Side-chain swaps in a minibinder against a DUF4902 domain-containing protein

The target is a DUF4902 domain-containing protein from Gammaproteobacteria, possibly a single domain of it: MMNTLLQAVALLLPMKIERVFWDGNTLMLFSAGWSFRTESAWRVSKGGELLFACWDGDALDHVSELLGLSIVDVGWLIDAQPIDPFFKLSDGRVLNAFCSSSTEPWLMEFSDGAVYLGNT

The starting design is a helical minibinder of 78 residues: SSYKLLSKKETKEYVEKHPDEVQELLDKALEYAKDIEDVDKKLGAMAIFVRAEVAKNGLSDDLRQAVINVIAYIDFSQ

Co-folded model of the target and the binder:
């Protein structure tokens, strides 16, 4: 029986973001033990206030600010609906991905070969 | 290619071409989530509503993507 995404993540928290990538379409966050990517809409907020989002002209500069922070909690925007993840960061920022892409809403991979896919 | 993600430009173009359809679905999502105070939960509930409404009524996938993209930009902190 394979672990759920949240069970797999719990074994690794806190998860340091060691590399980031953003090309205007795909966001990627990486470490040696895990990776996350999404082609869907995403946003970063703090205290309920929007800080930046995927199509801001300066989004790459802001994504680069995430480098070196740790993901300290992962969950779903609606607990009973494992669709739209949140990633709480060590500085209090929250990254949300909204499954909007029809082909690759999000994907998370772990070094043991486990792969978790978003669904719309 | 079989892959399609609506860019910011494509989302804006869709909204400009279909303003009533986008606004109607967005208004329904806002009404659905009106009593949710936590912003992240509110946005999540809105996205879930949009997916369900599109599926129920056989609406286009482009509409689903466009409205969820708009939801991702909502700033309720004002």
């Amino acid at each position: 029986m394979m672990n759920t995404l949240l069970q797999a993540v719990a074994l690794l928290l806190p998860m340091k973001i060691e590399r980031v990538f953003w090309d205007g379409n795909t966001l990627m966050l990486f470490s040696a033990g895990w990776s996350f990517r999404t082609e869907s809409a995403w946003r970063v907020s703090k205290g309920g206030e929007l800080l930046f989002a995927c199509w801001d002209g300066d989004a790459l500069d802001h994504v680069s600010e995430l480098l070196g922070l740790s993901i300290v909690d992962v969950g779903w925007l609606i607990d009973a609906q494992p669709i739209d993840p949140f990633f709480k960061l060590s500085d209090g920022r929250v990254l949300n991905a909204f499954c909007s892409s029809s082909t690759e809403p999000w994907l998370m991979e772990f070094s043991d070969g486990a792969v978790y896919l978003g669904n719309t | 290619s079989s892959y399609k993600l609506l860019s910011k430009k494509e989302t804006k173009e869709y909204v400009e071409k279909h303003p009533d359809e986008v606004q109607e679905l967005l208004d329904k999502a806002l009404e659905y989530a009106k009593d949710i105070e936590d912003v992240d939960k509110k946005l999540g509930a809105m996205a879930i509503f949009v997916r369900a409404e599109v599926a129920k009524n056989g609406l286009s996938d482009d509409l689903r993507q466009a409205v969820i993209n708009v939801i991702a930009y909502i700033d309720f902190s004002q």

The site is formed by target strands and loops. The target's Trp55 meets the binder's Lys8 in helix 1 and its Asn69 and Tyr73 in helix 4. Helix 4 also runs along the target loop containing Phe98, Cys99 and Ser100, while helix 3 faces the target's Arg43, Ile78 and Asp84.

Nothing here has been measured: all structures and binding outcomes are computed predictions. Each step applies one or more swaps to the template, meaning the best design so far, and is judged against it.

Step 1. With K8M on the binder, predicted affinity increases relative to the template. Lys8, in helix 1, lies against the target's Trp55 and hydrogen-bonds to its backbone. Met8 reaches the target's Trp22, Ser40 and Cys54 as well as Trp55, and its own backbone hydrogen-bonds to Asn25 and Trp55. A flexible, uncharged side chain probably suits this aromatic patch better than one with a charge that needs water. Nearby, the binder's Thr11 gains a hydrogen bond to Trp55, although polar contacts elsewhere are both made and lost. K8M is carried forward.

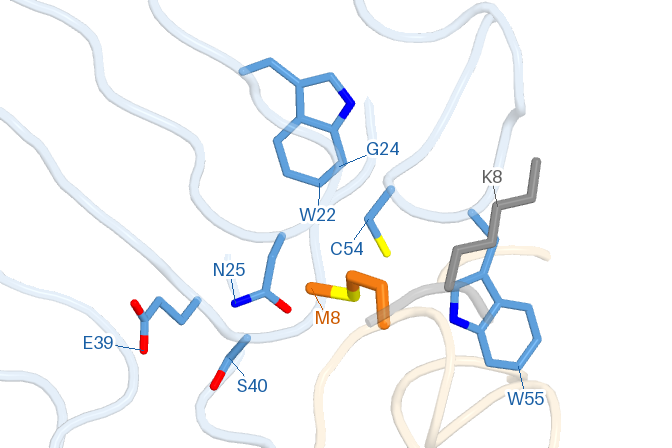
K8M beside the target's Trp22, Cys54 and Trp55, with the old binder laid onto the new pose; the old side chain is gray, the new one orange and the target's residues blue. Only one of the repeated predictions is pictured each time, with dashes for its possible hydrogen bonds; the text counts only contacts that most of the models share.

Step 2. The modelled interaction between the target and the D40S+I68T variant suffers badly. In helix 3, Asp40 rests on the target's Leu77, which Ser40 only grazes. In helix 4, Ile68 covers the target's Phe98 and Ser100, whereas the smaller, more polar Thr68 reaches only Ser100. The binder's Met8 also loses its backbone hydrogen bonds. Uncovering hydrophobic target surface is a plausible cause, but the cost cannot be assigned to either swap alone. The template stands.

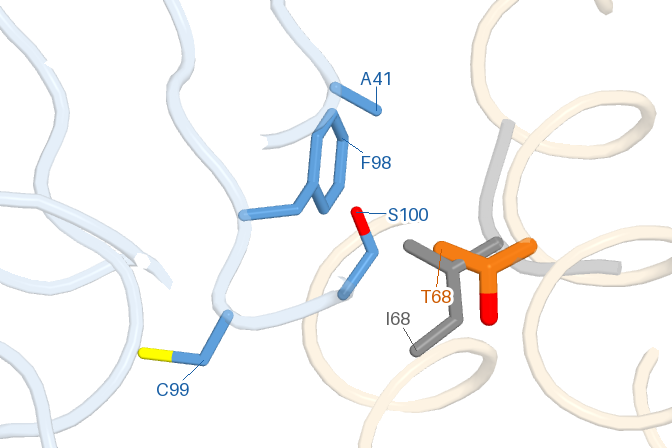
I68T with the target's Ala41, Phe98, Cys99 and Ser100.

Step 3. In terms of predicted binding, N69H is an improvement over the template. Asn69, in helix 4, touches the target's Ala41 and Trp55 and hydrogen-bonds to the latter. His69 gives up that bond but extends to the target's Ser40, so the larger ring may simply fill the space better. The binder's Met8 and Gln65 also add contacts, and its Arg64 recovers a hydrogen bond to the backbone of the target's Cys99. N69H joins K8M in the template.

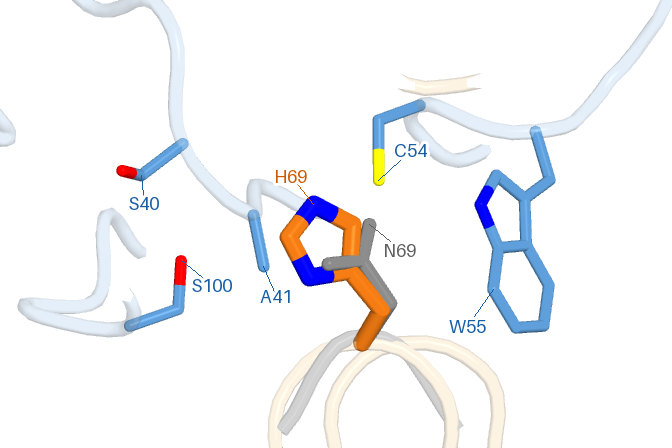
N69H with the target's Ser40, Ala41, Cys54 and Trp55.

Step 4. The G44A variant is predicted to bind the target about as well as the template. Gly44, in helix 3, only skims the target's Leu77, Ile78 and Asp84. Alanine sets a methyl group against Leu77 and Ile78, a reasonable match for these aliphatic residues, and the binder's Asp40 gains a salt bridge to the target's Arg43. However, Asp40 leaves Leu77 and the binder's Met8 loses some contacts, so the changes may cancel. The swap is not kept.

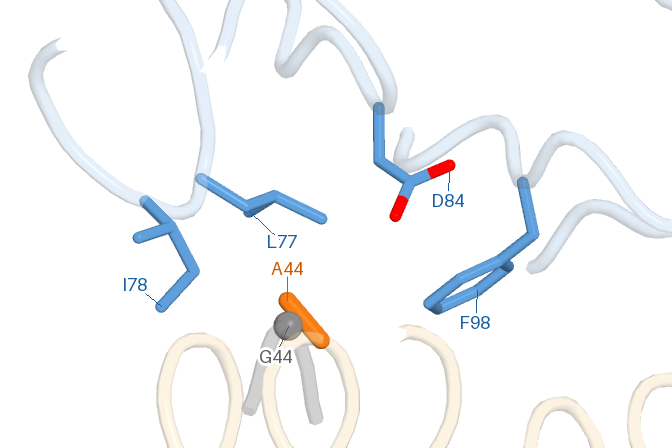
G44A with the target's Leu77, Ile78, Asp84 and Phe98.

Step 5. Introducing L5R+H69Y into the binder leaves its computed affinity essentially unchanged. Leu5, in the N-terminal loop, merely rests on the target's Glu39. Arg5 forms a salt bridge with it, reaches Ser101 and hydrogen-bonds to the backbone of Thr103 and Glu104. Tyr69 retains the contacts of His69 and adds the target's Cys54 and Ser100. These additions bring no net gain, perhaps because the binder's Met8 and Arg64 lose backbone-mediated hydrogen bonds. Neither swap is kept.

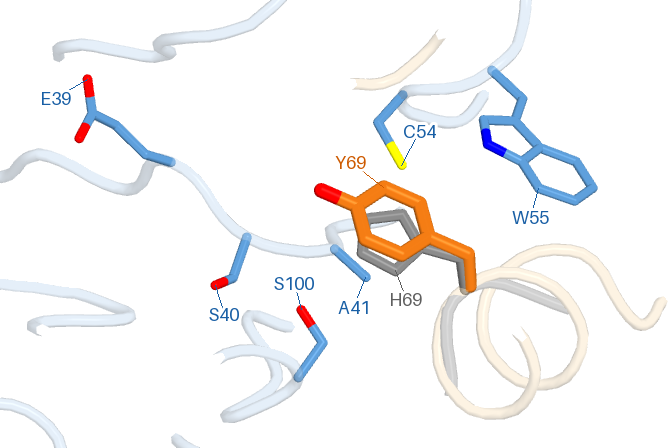
H69Y with the target's Ser40, Ala41, Cys54, Trp55 and Ser100.

Step 6. In silico, Y3H should not alter affinity for the target. Tyr3, in the N-terminal loop, only brushes the target's Ser102 and Thr103, and His3 has no lasting contact. The tyrosine ring apparently contributes little that could be lost. The template keeps Tyr3.

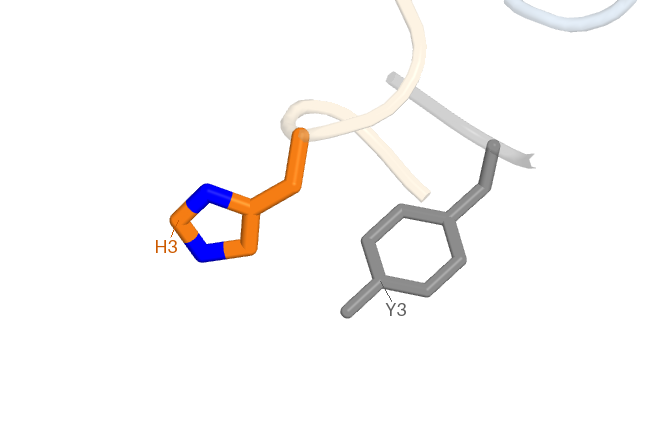
Y3H, with the old binder laid onto the new pose and no target residue close enough to be drawn.

Step 7. With I48V on the binder, predicted affinity matches that of the template. Ile48, in helix 3, sits against the target's Ile78, while the shorter valine only just reaches Ile78 and Gln81. The binder's His69 gains a hydrogen bond to the backbone of the target's Ala41. Trimming this hydrophobic contact appears to cost little, but the swap offers no advantage and is dropped.

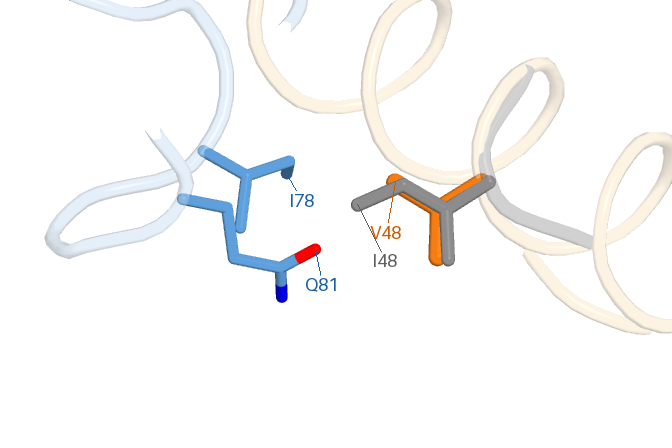
I48V with the target's Ile78 and Gln81.

Step 8. The modelled interaction between the target and the I48L variant is unaffected. Leucine has the size of isoleucine but branches differently, and here it loses the target's Ile78 and retains only a glancing contact with Gln81. Together with the valine result, this suggests that close packing at binder position 48 is dispensable. Ile48 stays.

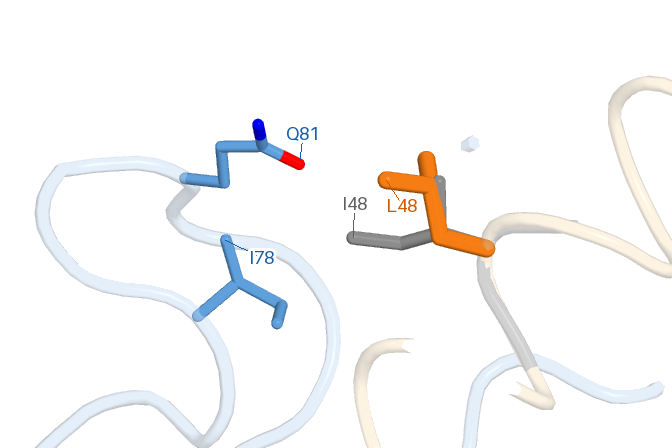
I48L with the target's Ile78 and Gln81.

Step 9. In terms of predicted binding, A45S is neither a gain nor a loss. Both alanine and serine at this helix 3 position lie at the margin of the target's Ile78, and the added hydroxyl finds no partner on the target. Elsewhere, the binder's His69 gains a hydrogen bond while its Arg64 loses one. The template is unchanged.

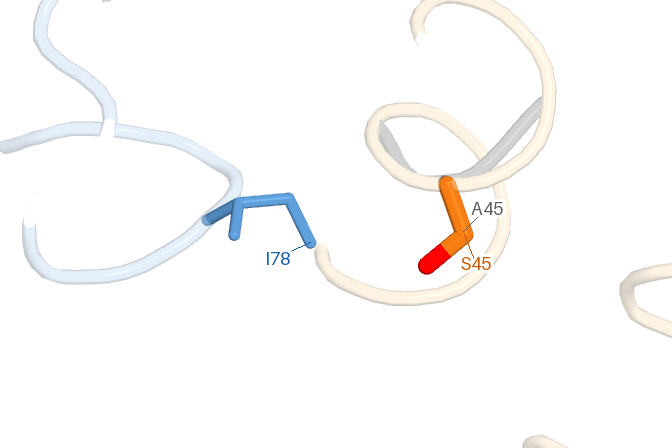
A45S with the target's Ile78.

Step 10. The L43D+G44V variant is predicted to bind the target far less avidly than the template. Leu43, in helix 3, lies against the target's Arg43 and Phe98. Asp43 forms a salt bridge with that arginine but also places a carboxylate against the phenyl ring. Val44 presses on the target's Leu77, Ile78 and Asp84, which glycine hardly reaches. The binder's Ala72 loses its backbone hydrogen bond to Arg43, and its Val15 leaves Trp55. Burying a charge may cost more than the salt bridge returns, and valine may crowd a space that tolerates alanine, but the two effects are not separated. Both swaps are discarded.

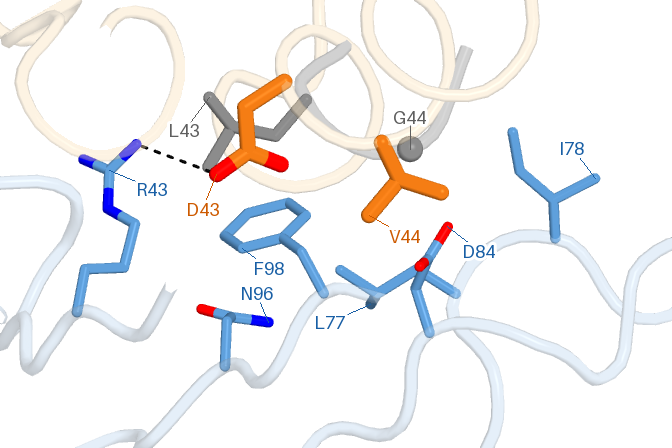
L43D+G44V with the target's Arg43, Leu77, Ile78, Asp84 and Phe98.

Step 11. Introducing Y3F into the binder leaves its computed affinity about where it was. Phe3 settles against the target's Thr103, which Tyr3 only brushes. With tyrosine, histidine and phenylalanine all faring alike, the choice of ring at this loop position seems to matter little. The swap is not adopted.

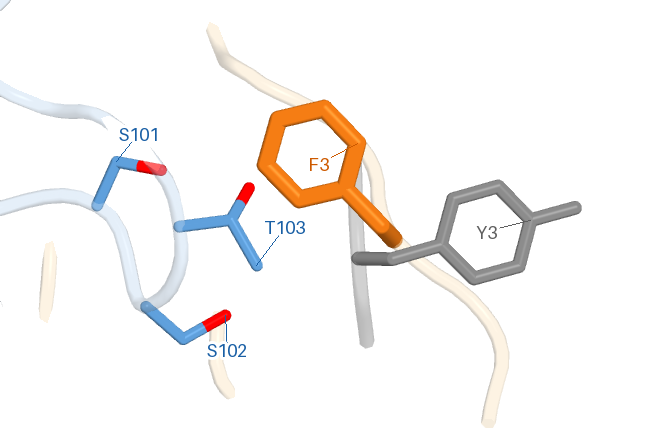
Y3F with the target's Ser101, Ser102 and Thr103.

Step 12. In silico, R64K should not alter affinity for the target. Arg64, in helix 4, hydrogen-bonds to the backbone of the target's Cys99 and touches Ser102. Lys64 keeps the charge but makes only slight contact with Ser100, Ser101 and Ser102, while the binder's His69 gains a hydrogen bond to Ala41. The Cys99 bond comes and goes among similarly ranked variants, so it is probably not decisive. Arg64 remains.

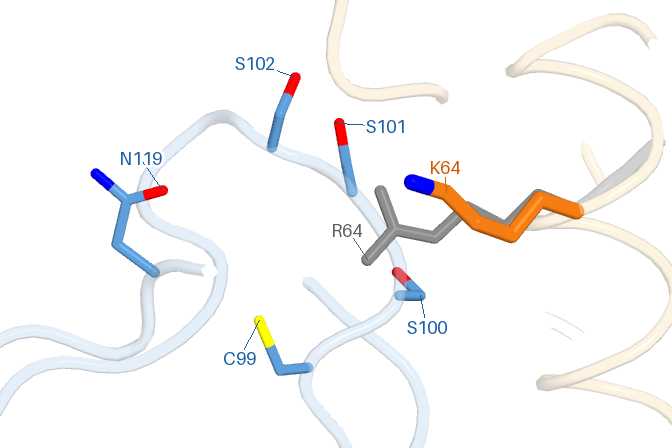
R64K with the target's Cys99, Ser100, Ser101 and Ser102.

Step 13. With H69K on the binder, predicted affinity is level with that of the template. Lys69 keeps the target's Ala41 and Trp55 and trades Ser40 for Cys54. A ring is therefore not required: the methylene chain of lysine can apparently cover this surface too. What histidine and lysine share is greater reach than the original asparagine, which may be the useful property. The template retains His69.

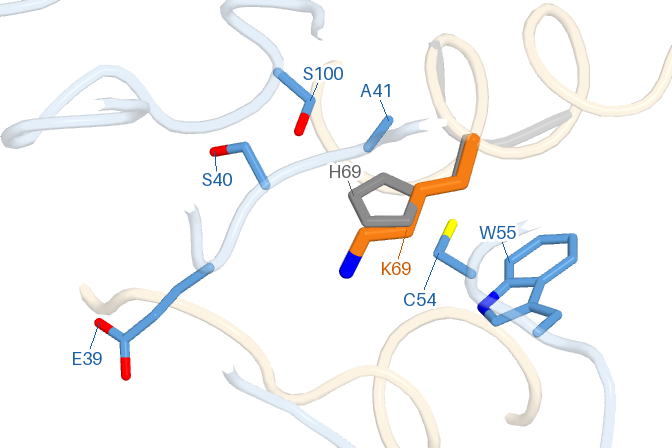
H69K with the target's Ser40, Ala41, Cys54 and Trp55.

Step 14. The modelled interaction between the target and the M8K variant suffers. Restoring lysine removes the contacts with the target's Trp22, Asn25, Ser40 and Cys54, leaving only Trp55. The binder's Thr11 also loses its hydrogen bond to Trp55, and its Val15 no longer touches that residue. This mirrors step 1 with His69 now present, and supports the inference that methionine both fills the patch and helps seat helix 1. Met8 stays.

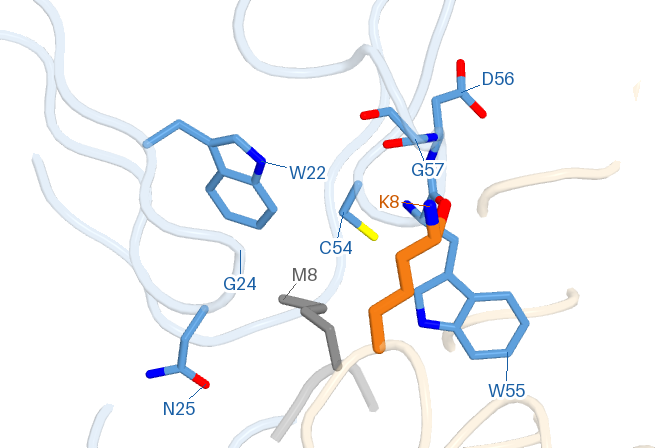
M8K with the target's Trp22, Asn25, Cys54 and Trp55.

Step 15. In terms of predicted binding, S2T neither helps nor hurts. Neither serine nor threonine at this N-terminal position holds a contact with the target, so the extra methyl group probably has nothing to act on. The swap is set aside.

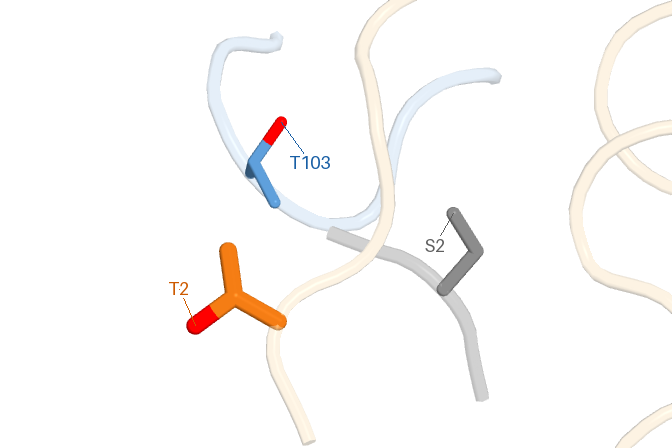
S2T near the target's Thr103, with the old binder laid onto the new pose.

Step 16. The I74V variant is expected to bind the target about as well as the template. Residue 74, in the loop after helix 4, hydrogen-bonds to the target's Arg43 through its own backbone. Valine does this just as isoleucine does, which likely explains the tolerance. The binder's Arg64 loses its bond to Cys99 without evident cost. Ile74 is retained.

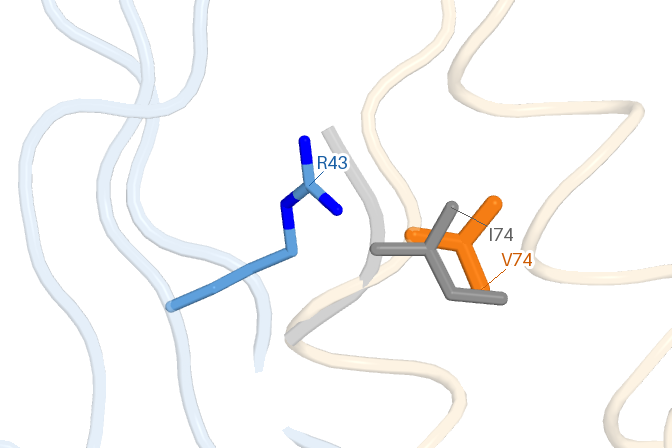
I74V with the target's Arg43.

Step 17. Introducing L5K+Y73Q into the binder increases its computed affinity for the target. Where Leu5 only rests on the target's Glu39, Lys5 adds a salt bridge to it, contact with Ser101 and hydrogen bonds to the backbone of Thr103 and Glu104. In helix 4, Tyr73 spans the target's Ala53, Trp55 and Asp56 and hydrogen-bonds to Asp56, whereas Gln73 touches only Trp55. The binder's Lys12 gains a hydrogen bond to the Trp55 backbone as Met8 loses its bond to that residue. A positive charge suits this acidic part of the target, yet Arg5 makes the same contacts in step 5 without a net gain. The contacts thus do not fully explain the result, and neither swap can be credited alone. Both enter the template.

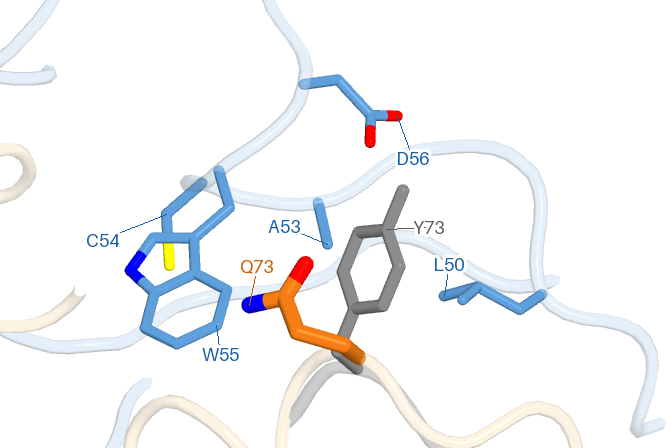
Y73Q with the target's Ala53, Cys54, Trp55 and Asp56.

Step 18. In silico, A72Q+D75E should lower affinity for the target. Ala72, in helix 4, sits on the target's Phe98 and hydrogen-bonds through its backbone to Arg43. Gln72 keeps both interactions and also presses on Ala41, Arg43 and Cys54. In the following loop, Glu75 still touches the target's Leu50 but lacks the hydrogen bond that Asp75 makes to its backbone. The binder's Val15 also leaves Trp55. A bulky polar group in a tight space, the lost bond, or both could be responsible. The pair is not kept.

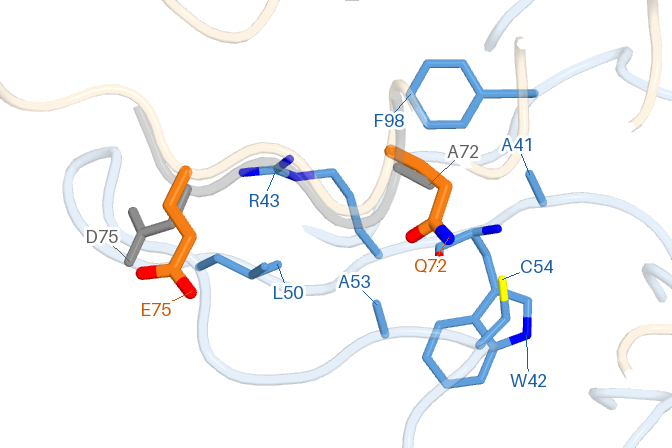
A72Q+D75E with the target's Ala41, Arg43, Leu50, Cys54 and Phe98.

Step 19. With D61N+V70I on the binder, predicted affinity matches that of the template. Both positions lie in helix 4. Asn61, like Asp61, only skims the target's Ser102, and Ile70 rests on Trp55 as Val70 does. These conservative swaps change no contacts, consistent with the flat outcome, and neither is adopted.

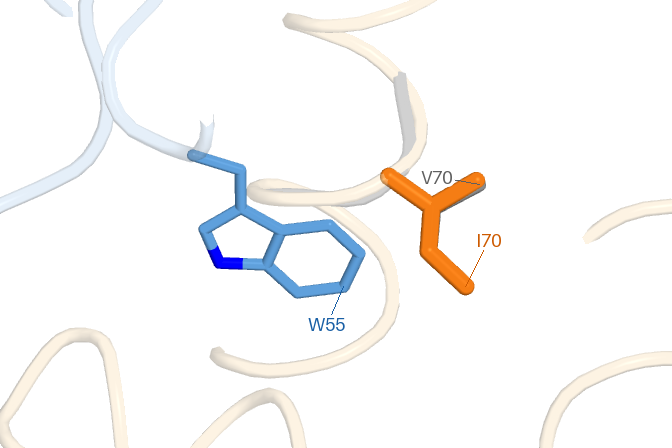
V70I with the target's Trp55.

The best design overall is the template from step 17, which carries L5K+K8M+N69H+Y73Q. It is predicted to bind far better than the starting design, and its interface is modelled with confidence.

Final sequence: SSYKKLSMKETKEYVEKHPDEVQELLDKALEYAKDIEDVDKKLGAMAIFVRAEVAKNGLSDDLRQAVIHVIAQIDFSQ

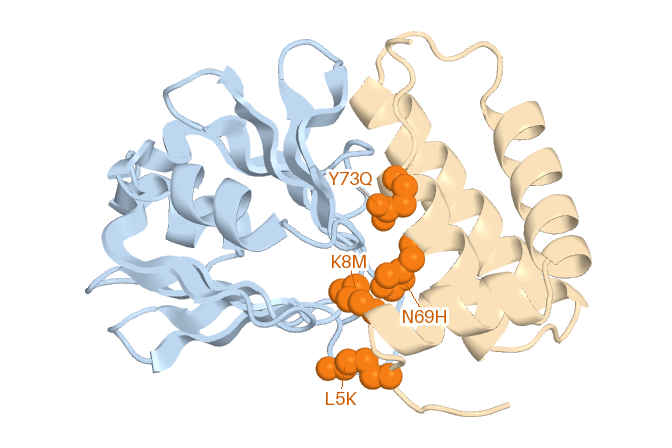
The final complex, with the target pale blue, the binder pale orange and the side chains that differ from the start as orange spheres.

The predictions favor a binder that surrounds the target's Trp55, here with Met8, Thr11, Lys12 and Val15 from helix 1 and His69, Val70 and Gln73 from helix 4. The firmest preference is for methionine over lysine at binder position 8, where an uncharged side chain reaches the target's Trp22 and Cys54. Position 69 appears to want more reach than asparagine offers, with histidine and lysine serving about equally. Lys5, facing the target's Glu39, and Gln73 are favored as a pair.

A second patch centers on the target's Phe98 and Arg43. Here the predictions favor keeping hydrophobic Leu43 and Ile68 and small Ala72 on the binder, along with the backbone hydrogen bonds from positions 72 and 74. Around this patch, the binder's Arg51 forms a salt bridge with the target's Asp84, though it is never varied, and its Asp75 bonds to the Leu50 backbone. Binder positions 2, 3, 45, 48, 61, 64, 70 and 74 tolerate the modest swaps tried.

The changes to avoid are a return to lysine at position 8 and, most likely, polar or charged replacements facing Phe98. All three variants with such a replacement are predicted to bind worse, although each also carries a second swap, at position 40, 44 or 75. In these models, an added salt bridge or a wider footprint does not by itself make a better binder.